# Mutations in a minibinder against a thioredoxin-like protein

The target was a thioredoxin-like protein from Agaricomycetes.

Target sequence: MFSAFNRTIPQLSIFHNTQSSSSKEALRLLQNALTVAQQNKAPLKFNLEVINDQPPTSDQLRTIQSYIKPSSPASPSPSIFISSHPTSDVQPNTIDDVVKLAKSNPNALKWPIVVDWDAGKAVVGNLQGVKSMLEEMRKEQTE

Starting binder sequence: SRAFRRFDRIYYRLLRFRFRIRRYLRENPGNGGNPFLERLYEILQRIMRPFHRIYQALRAADQ

Co-folded model of the target and the binder:
Amino acid sequence: MFSAFNRTIPQLSIFHNTQSSSSKEALRLLQNALTVAQQNKAPLKFNLEVINDQPPTSDQLRTIQSYIKPSSPASPSPSIFISSHPTSDVQPNTIDDVVKLAKSNPNALKWPIVVDWDAGKAVVGNLQGVKSMLEEMRKEQTE
Amino acid sequence: SRAFRRFDRIYYRLLRFRFRIRRYLRENPGNGGNPFLERLYEILQRIMRPFHRIYQALRAADQ
Repeated sequence: MFSAFNRTIPQLSIFHNTQSSSSKEALRLLQNALTVAQQNKAPLKFNLEVINDQPPTSDQLRTIQSYIKPSSPASPSPSIFISSHPTSDVQPNTIDDVVKLAKSNPNALKWPIVVDWDAGKAVVGNLQGVKSMLEEMRKEQTE
Repeated sequence: SRAFRRFDRIYYRLLRFRFRIRRYLRENPGNGGNPFLERLYEILQRIMRPFHRIYQALRAADQ
């Protein structure tokens, strides 16, 4: 295994919607993982940046997009960031369209967006995906 | 703020480049690795870490 993957503390960010219950739960899971002594397991080691009610920048979204389906030759559609909620009727063609939509209607985004910038992993509006990300990190840190 | 947008663009382009290296190394471990790419990845991690802190400070100031 390439040892440099294990030598740094991962830098994680959560793009948190303070009005979203799934976003609150994801934040809770991430914070508990840092203080898991209550569960008889060593806490995970990572730095967590909490970004409240601010969407990612266009360059952050392009980076997150590149993390999703990394083995695919085609980049996933910018619509992966857009909620399928009934009040969202715009289908973006570009990442810049996503940013414009998020500024005018923050609830059009899928929240939360959780990113591990070092491992190149991202989860967009998927609480089970956040749980999986934490389990993968635990396996890597307990080896 | 124009400085923030320029920094944001450069930093995240470097991050995407670093990720492509990491992905390649992860997908190609069984042939003894690639020592040049491993070294490049280590150097990038080292030099980019202080800029991450600078980015966070610029983002907070821009808000």

All structures and binding outcomes described here were predicted by computation, with no affinity measurements to support them.

## Contacts with target Glu49, Thr57 and Asp59

The first mutant carried Arg9Ser in helix 1 of the binder, where the arginine lay against target Asp59. It underperformed the starting design in silico, leaving that design as the current lead. No reliable bound arrangement emerged. A short, neutral serine may have been a poor substitute for a long cation beside an acidic residue.

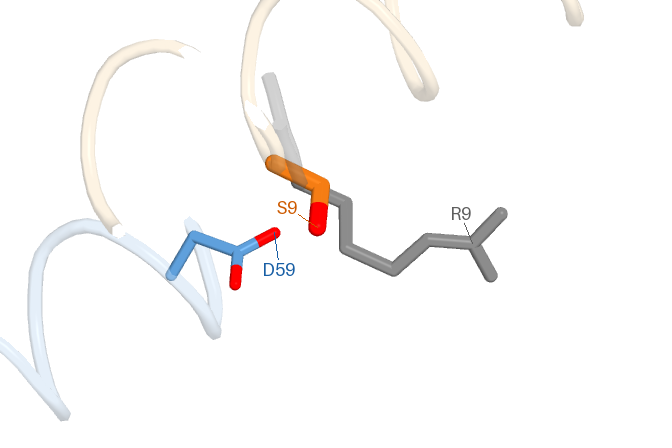
Binder mutation Arg9Ser near target Asp59, with the old side chain in gray, the new one in orange and the target in blue. Only one of the repeated predictions is pictured each time, with dashes for its possible hydrogen bonds; the text counts only contacts that most of the models share.

Arg9Lys was combined with Arg18Met, changing both the binder's contact with target Asp59 and the helix 1 arginine that formed a salt bridge with target Asp118. The predicted effect was negative, and the complex could not be modelled with confidence. Lysine preserved the charge whereas methionine could not form a salt bridge, but neither mutation could be blamed individually.

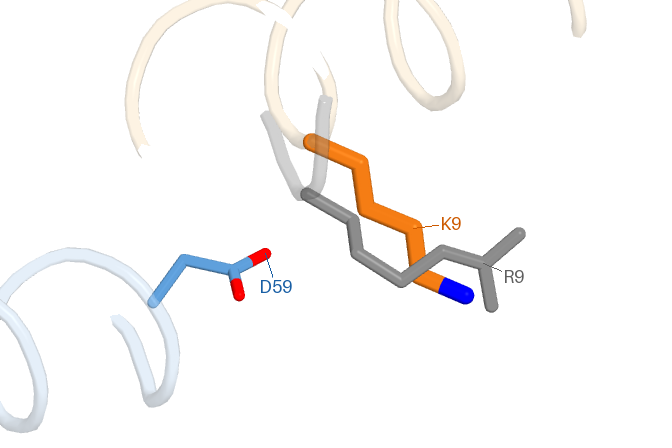
Binder mutation Arg9Lys beside target Asp59.

In binder helix 2, Gln56His replaced a glutamine that only grazed target Glu49. This mutant underperformed the current lead in silico. The histidine packed against Glu49 and hydrogen-bonded to it, but binder Asp8 lost its hold on target Thr57, and binder Glu38 left target Phe2. The local gain may have come at the expense of the fit elsewhere.

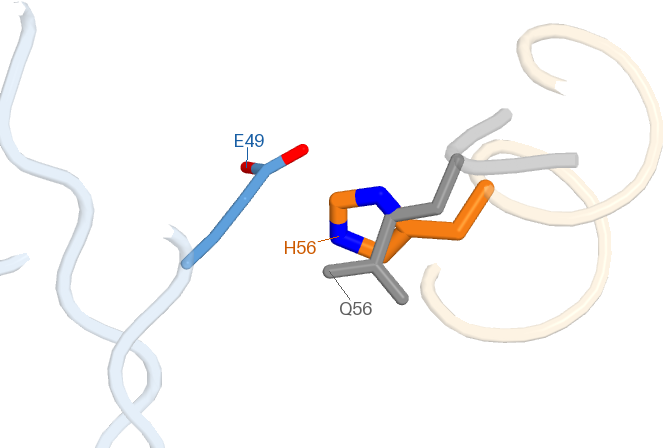
Binder mutation Gln56His beside target Glu49.

Asp8Glu and Arg26Glu were introduced together in helix 1. Binder Asp8 had packed against and hydrogen-bonded to target Thr57, close to the like charge of target Asp59, while binder Arg26 had no persistent partner. The predicted effect was positive, and the double mutant became the current lead.

Binder Glu8 kept the aspartate's contacts, and Glu26 settled against target Phe5. Binder Arg18 and Tyr41 gained hydrogen bonds to the backbone of target Trp117 and Asp118, respectively. Meanwhile, binder Arg16 lost its bond to the backbone of target Asp59, and Tyr41 left target Phe2. The added packing may have helped, although the mutations were not tested separately.

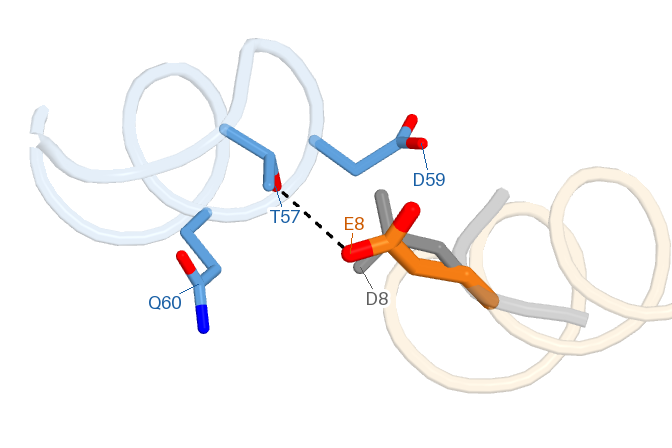
Binder mutation Asp8Glu with target Thr57, Asp59 and Gln60.

## The binding face of helix 1

Phe19Val shortened a binder side chain that rested on target Tyr67, Pro70 and Gly120. The mutant outperformed the current lead in silico and replaced it. Valine still touched Tyr67 and Gly120, while binder Arg22 reached target Asp118 and binder Arg23 hydrogen-bonded to the Gly120 backbone. The recently gained backbone bonds from binder Arg18 and Tyr41 disappeared, as did packing between binder Arg16 and target Arg62. A smaller hydrophobic group plausibly let this part of the helix sit closer to the target loop.

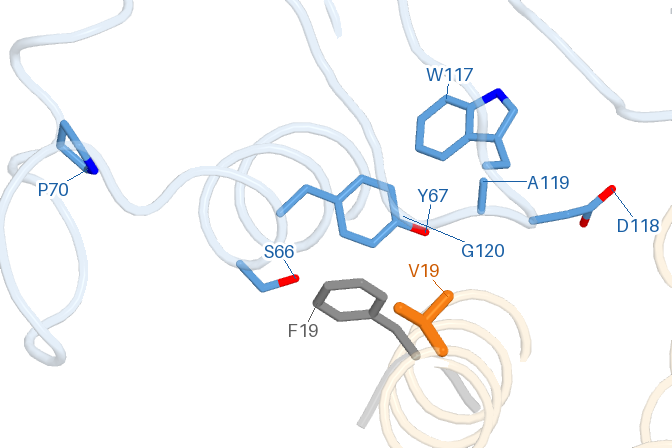
Binder mutation Phe19Val among target residues including Tyr67, Pro70, Asp118 and Gly120.

Glu8Arg reversed the charge of the binder residue that hydrogen-bonded to target Thr57 and packed against both Thr57 and Asp59. Its predicted effect was strongly negative. Arginine formed a salt bridge with Asp59 and still touched Thr57, but the hydrogen bond was gone. Binder Tyr55 also lost its bond to target Gln60, and binder Arg22 left target Asp118. Accepting a hydrogen bond from Thr57 appeared to matter more here than complementing the nearby charge.

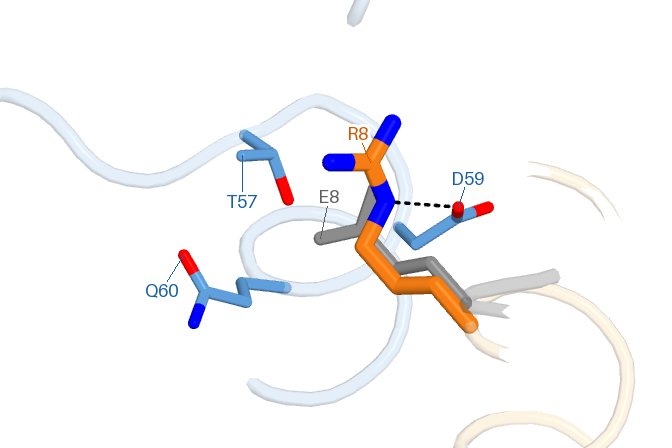
Binder mutation Glu8Arg with target Thr57, Asp59 and Gln60.

Farther along the helix, Arg22Glu replaced a binder arginine that lay across target Phe5, Asp118 and Ala119. The mutant underperformed in silico by a wide margin. Glutamate made only marginal contact with Asp118, binder Leu25 separated from Phe5, and the bond between binder Tyr55 and target Gln60 was lost. Reduced packing was probably compounded by repulsion between the new carboxylate and Asp118.

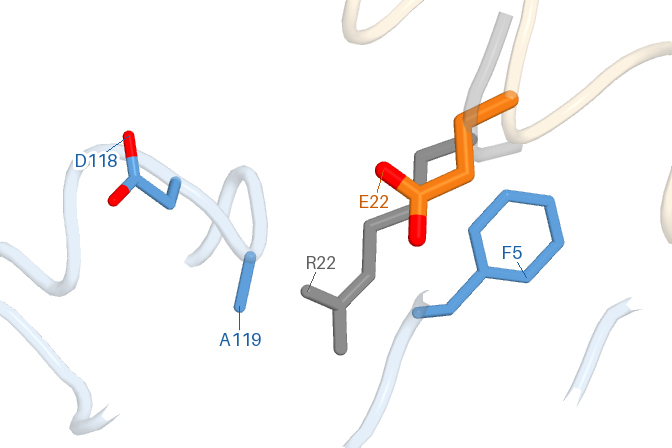
Binder mutation Arg22Glu with target Phe5, Asp118 and Ala119.

The next mutant paired Tyr12Gln with Leu15Val. Binder Tyr12 had packed against target Asp59, Gln60, Thr63 and Trp117 and hydrogen-bonded to Gln60, while binder Leu15 also touched Trp117. Together the mutations had a negative predicted effect. Gln12 stayed against Asp59 and Gln60 and hydrogen-bonded to Thr63 instead, but no longer reached Trp117, which Val15 still touched. Poorer coverage of the tryptophan was a plausible cause, though each mutation's share remained unknown.

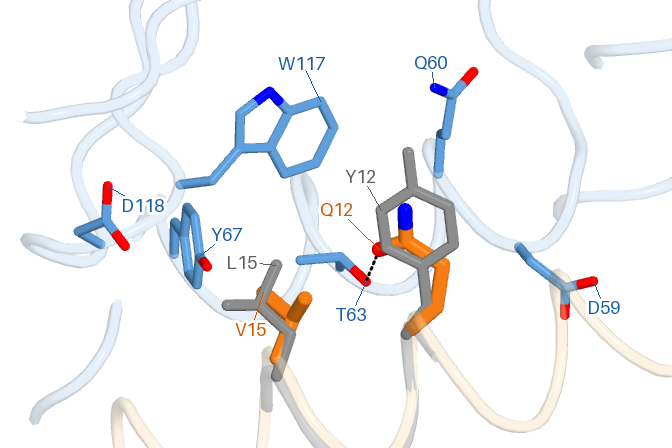
Binder mutations Tyr12Gln and Leu15Val with target residues including Asp59, Gln60, Thr63 and Trp117.

Glu8Arg was then combined with Arg22Gly, altering the binder's contacts with target Thr57 and Asp59 at one site and target Phe5, Asp118 and Ala119 at the other. The predicted effect was strongly negative. The binder's placement was too uncertain for contacts to be assigned. The result was consistent with that of Glu8Arg alone and did not reveal what the glycine contributed.

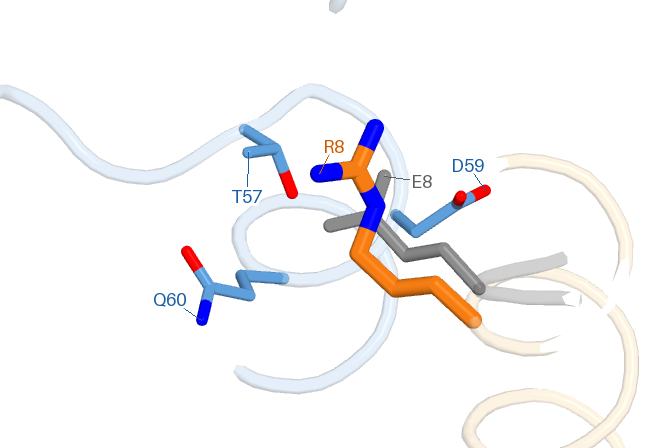
Binder mutation Glu8Arg, from the double mutant, near target Thr57, Asp59 and Gln60.

## The target helix around Thr63

Binder Arg16, in helix 1, packed against target Thr63 and hydrogen-bonded to it. Substituting it through Arg16Met gave a mutant that greatly underperformed the current lead in silico. No dependable model of the complex was obtained. Methionine is long and flexible but lacks arginine's charge and side-chain hydrogen-bond donors, suggesting that length alone was insufficient here.

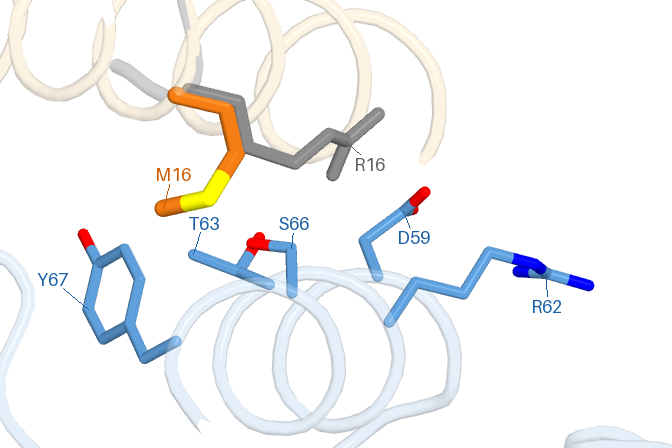
Binder mutation Arg16Met, superposed on the earlier design's pose, with target Asp59, Arg62, Thr63, Ser66 and Tyr67.

Arg16Tyr exchanged the same partner of target Thr63 for an aromatic residue bearing a hydroxyl. The predicted effect was large and negative. Tyrosine rested on target Ser66 instead of Thr63, and binder Arg9 left target Asp59, although binder Gln56 gained packing and a hydrogen bond with target Glu49. Both replacements at position 16 pointed to a specific need for arginine's charged, hydrogen-bonding tip.

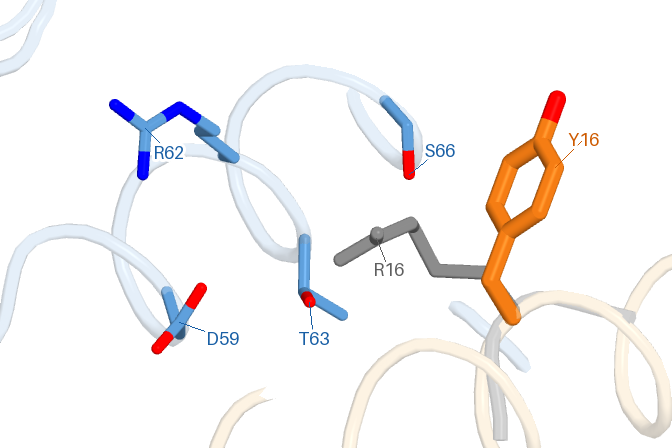
Binder mutation Arg16Tyr with target Asp59, Arg62, Thr63 and Ser66.

Tyr12Phe removed only the hydroxyl from the binder tyrosine that hydrogen-bonded to target Gln60 and lay against target Asp59, Gln60, Thr63 and Trp117. The predicted effect was essentially neutral, and the current lead kept its tyrosine. Phenylalanine preserved all the packing without the hydrogen bond, implying that the ring supplied most of this position's value.

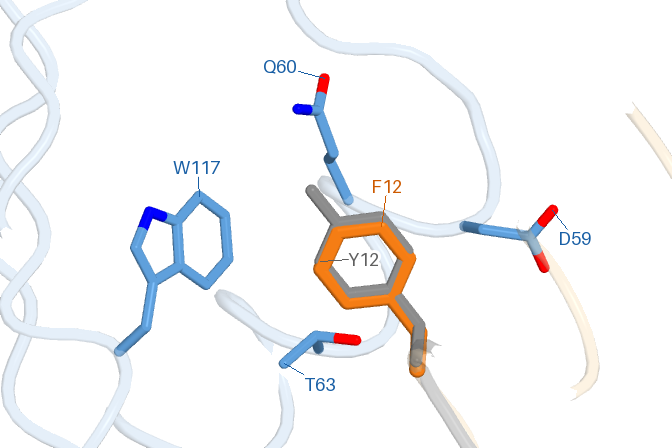
Binder mutation Tyr12Phe with target Asp59, Gln60, Thr63 and Trp117.

## The target's N-terminal region and Asp118 loop

Arg22Gly was paired with Gln45Glu. Binder Arg22 had contacted target Phe5, Asp118 and Ala119, and binder Gln45, in helix 2, had hydrogen-bonded to target Thr8. In silico, the pair underperformed the current lead. Glycine made no lasting contact, and Glu45 merely brushed Thr8, so either loss could have contributed.

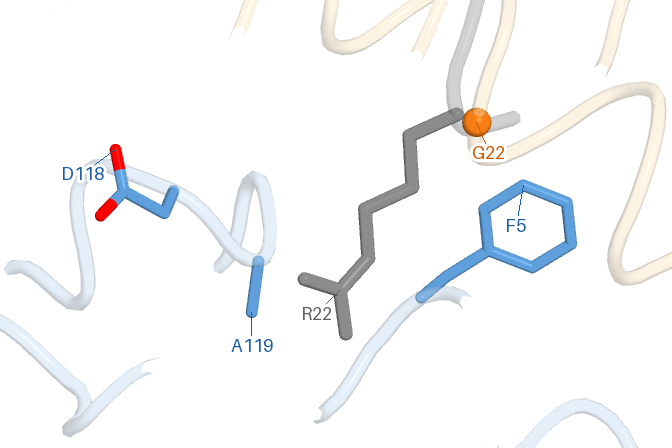
Binder mutation Arg22Gly, from the double mutant, with target Phe5, Asp118 and Ala119.

Made alone, Arg22Gly removed the side chain spanning target Phe5, Asp118 and Ala119 while leaving binder Gln45 intact. The predicted effect was again negative. Glycine only skimmed target Phe2, binder Leu25 and Glu26 both lost Phe5, and binder Tyr55 lost its bond to target Gln60. The arginine seemed to help seat its neighbours, although glycine might also have loosened the helix.

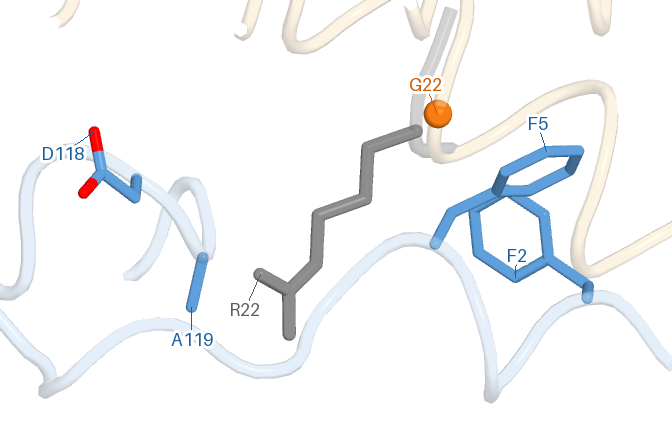
Binder mutation Arg22Gly with target Phe2, Phe5, Asp118 and Ala119.

Arg22Ala put a small, helix-favoring residue in place of that same arginine beside target Phe5, Asp118 and Ala119. This mutant also underperformed in silico. Alanine found no stable partner, and binder Leu25, Glu26 and Tyr41 all lost contact with Phe5. The missing side chain therefore explained the series better than glycine's flexibility did, and the larger penalty for glutamate fitted an added cost of negative charge.

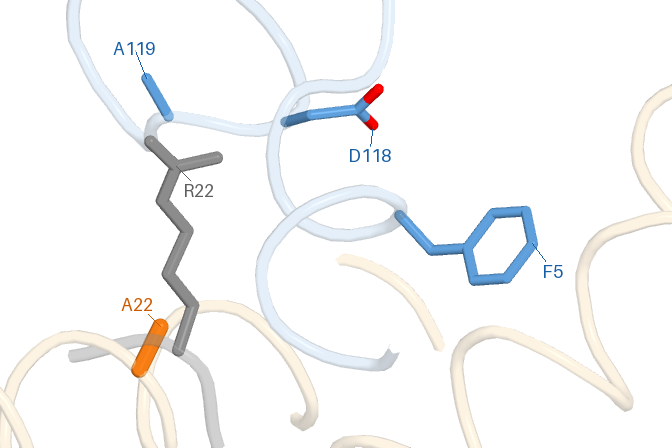
Binder mutation Arg22Ala with target Phe5, Asp118 and Ala119.

## Positions outside the contact surface

Phe51Met changed a residue in binder helix 2 that had no sustained contact with the target. The mutant outperformed the current lead in silico and was carried forward. Methionine made no sustained contact either, so the interface contacts did not explain the gain. A flexible hydrophobic side chain might have packed better within the binder, but this remained conjecture.

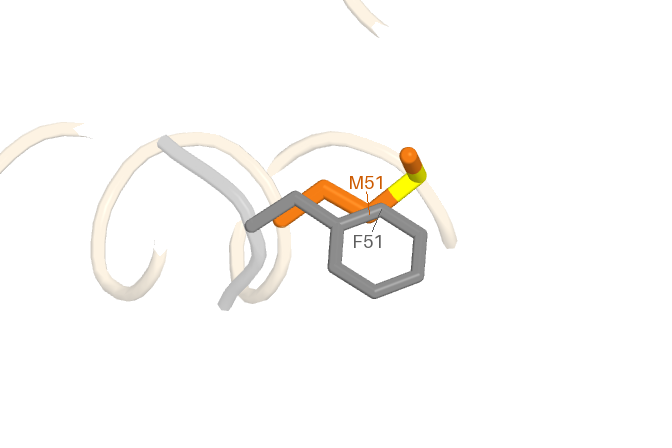
Binder mutation Phe51Met, with no target residue near enough to be drawn.

Phe4Tyr added a hydroxyl near the start of binder helix 1, at a position that did not consistently touch the target. The mutant performed about as well as the current lead in silico and was not retained. Tyrosine likewise formed no persistent contact, which probably accounted for the lack of change.

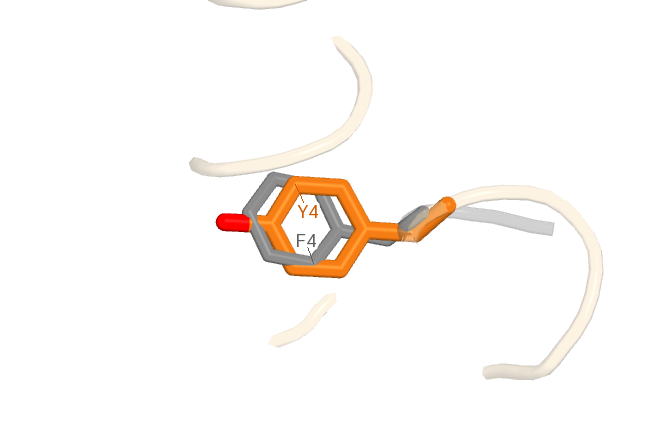
Binder mutation Phe4Tyr, with no target residue in drawing range.

## The interface as a whole

The best design combined Asp8Glu, Phe19Val, Arg26Glu and Phe51Met. It far outperformed the starting design in silico, and its interface was predicted with confidence.

Final binder sequence: SRAFRRFERIYYRLLRFRVRIRRYLEENPGNGGNPFLERLYEILQRIMRPMHRIYQALRAADQ

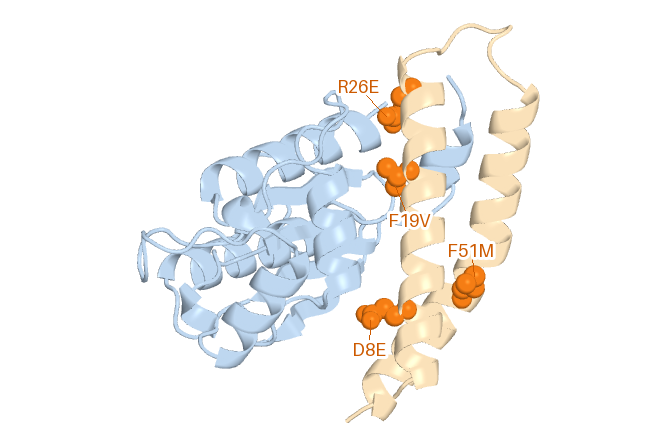
The whole final complex, with the target in pale blue, the binder in pale orange and side chains that differ from the start as orange spheres.

The predictions favored an interface carried mainly by binder helix 1. They called for an acidic hydrogen-bond acceptor at position 8 facing target Thr57, an aromatic ring at position 12 against target Gln60, Thr63 and Trp117, and arginine at position 16 bonded to Thr63. Farther along, they preferred a compact hydrophobic residue at position 19 beside target Tyr67 and Gly120. They also favored arginine at position 22, which in the final model lay against target Phe5 and Ala119 and hydrogen-bonded to the Asp118 backbone.

Binder Arg9 was best retained beside target Asp59. Support for binder Leu15 on target Trp117, binder Arg18 on target Asp118 and binder Glu26 on target Phe5 came only from double mutants. In helix 2, methionine was preferred at position 51 without steadily touching the target. Binder Tyr41, Tyr55 and Arg59 engaged target Phe5, Gln60 and Glu49, respectively, but were never varied.

The predictions most strongly disfavored reversing the charge at binder position 8 or 22 and replacing Arg16 with methionine or tyrosine. Truncating Arg22 was also unfavorable. A new salt bridge or hydrogen bond, as in Glu8Arg or Gln56His, was not enough to improve predicted binding when established contacts, including the bond to target Thr57, were lost in exchange.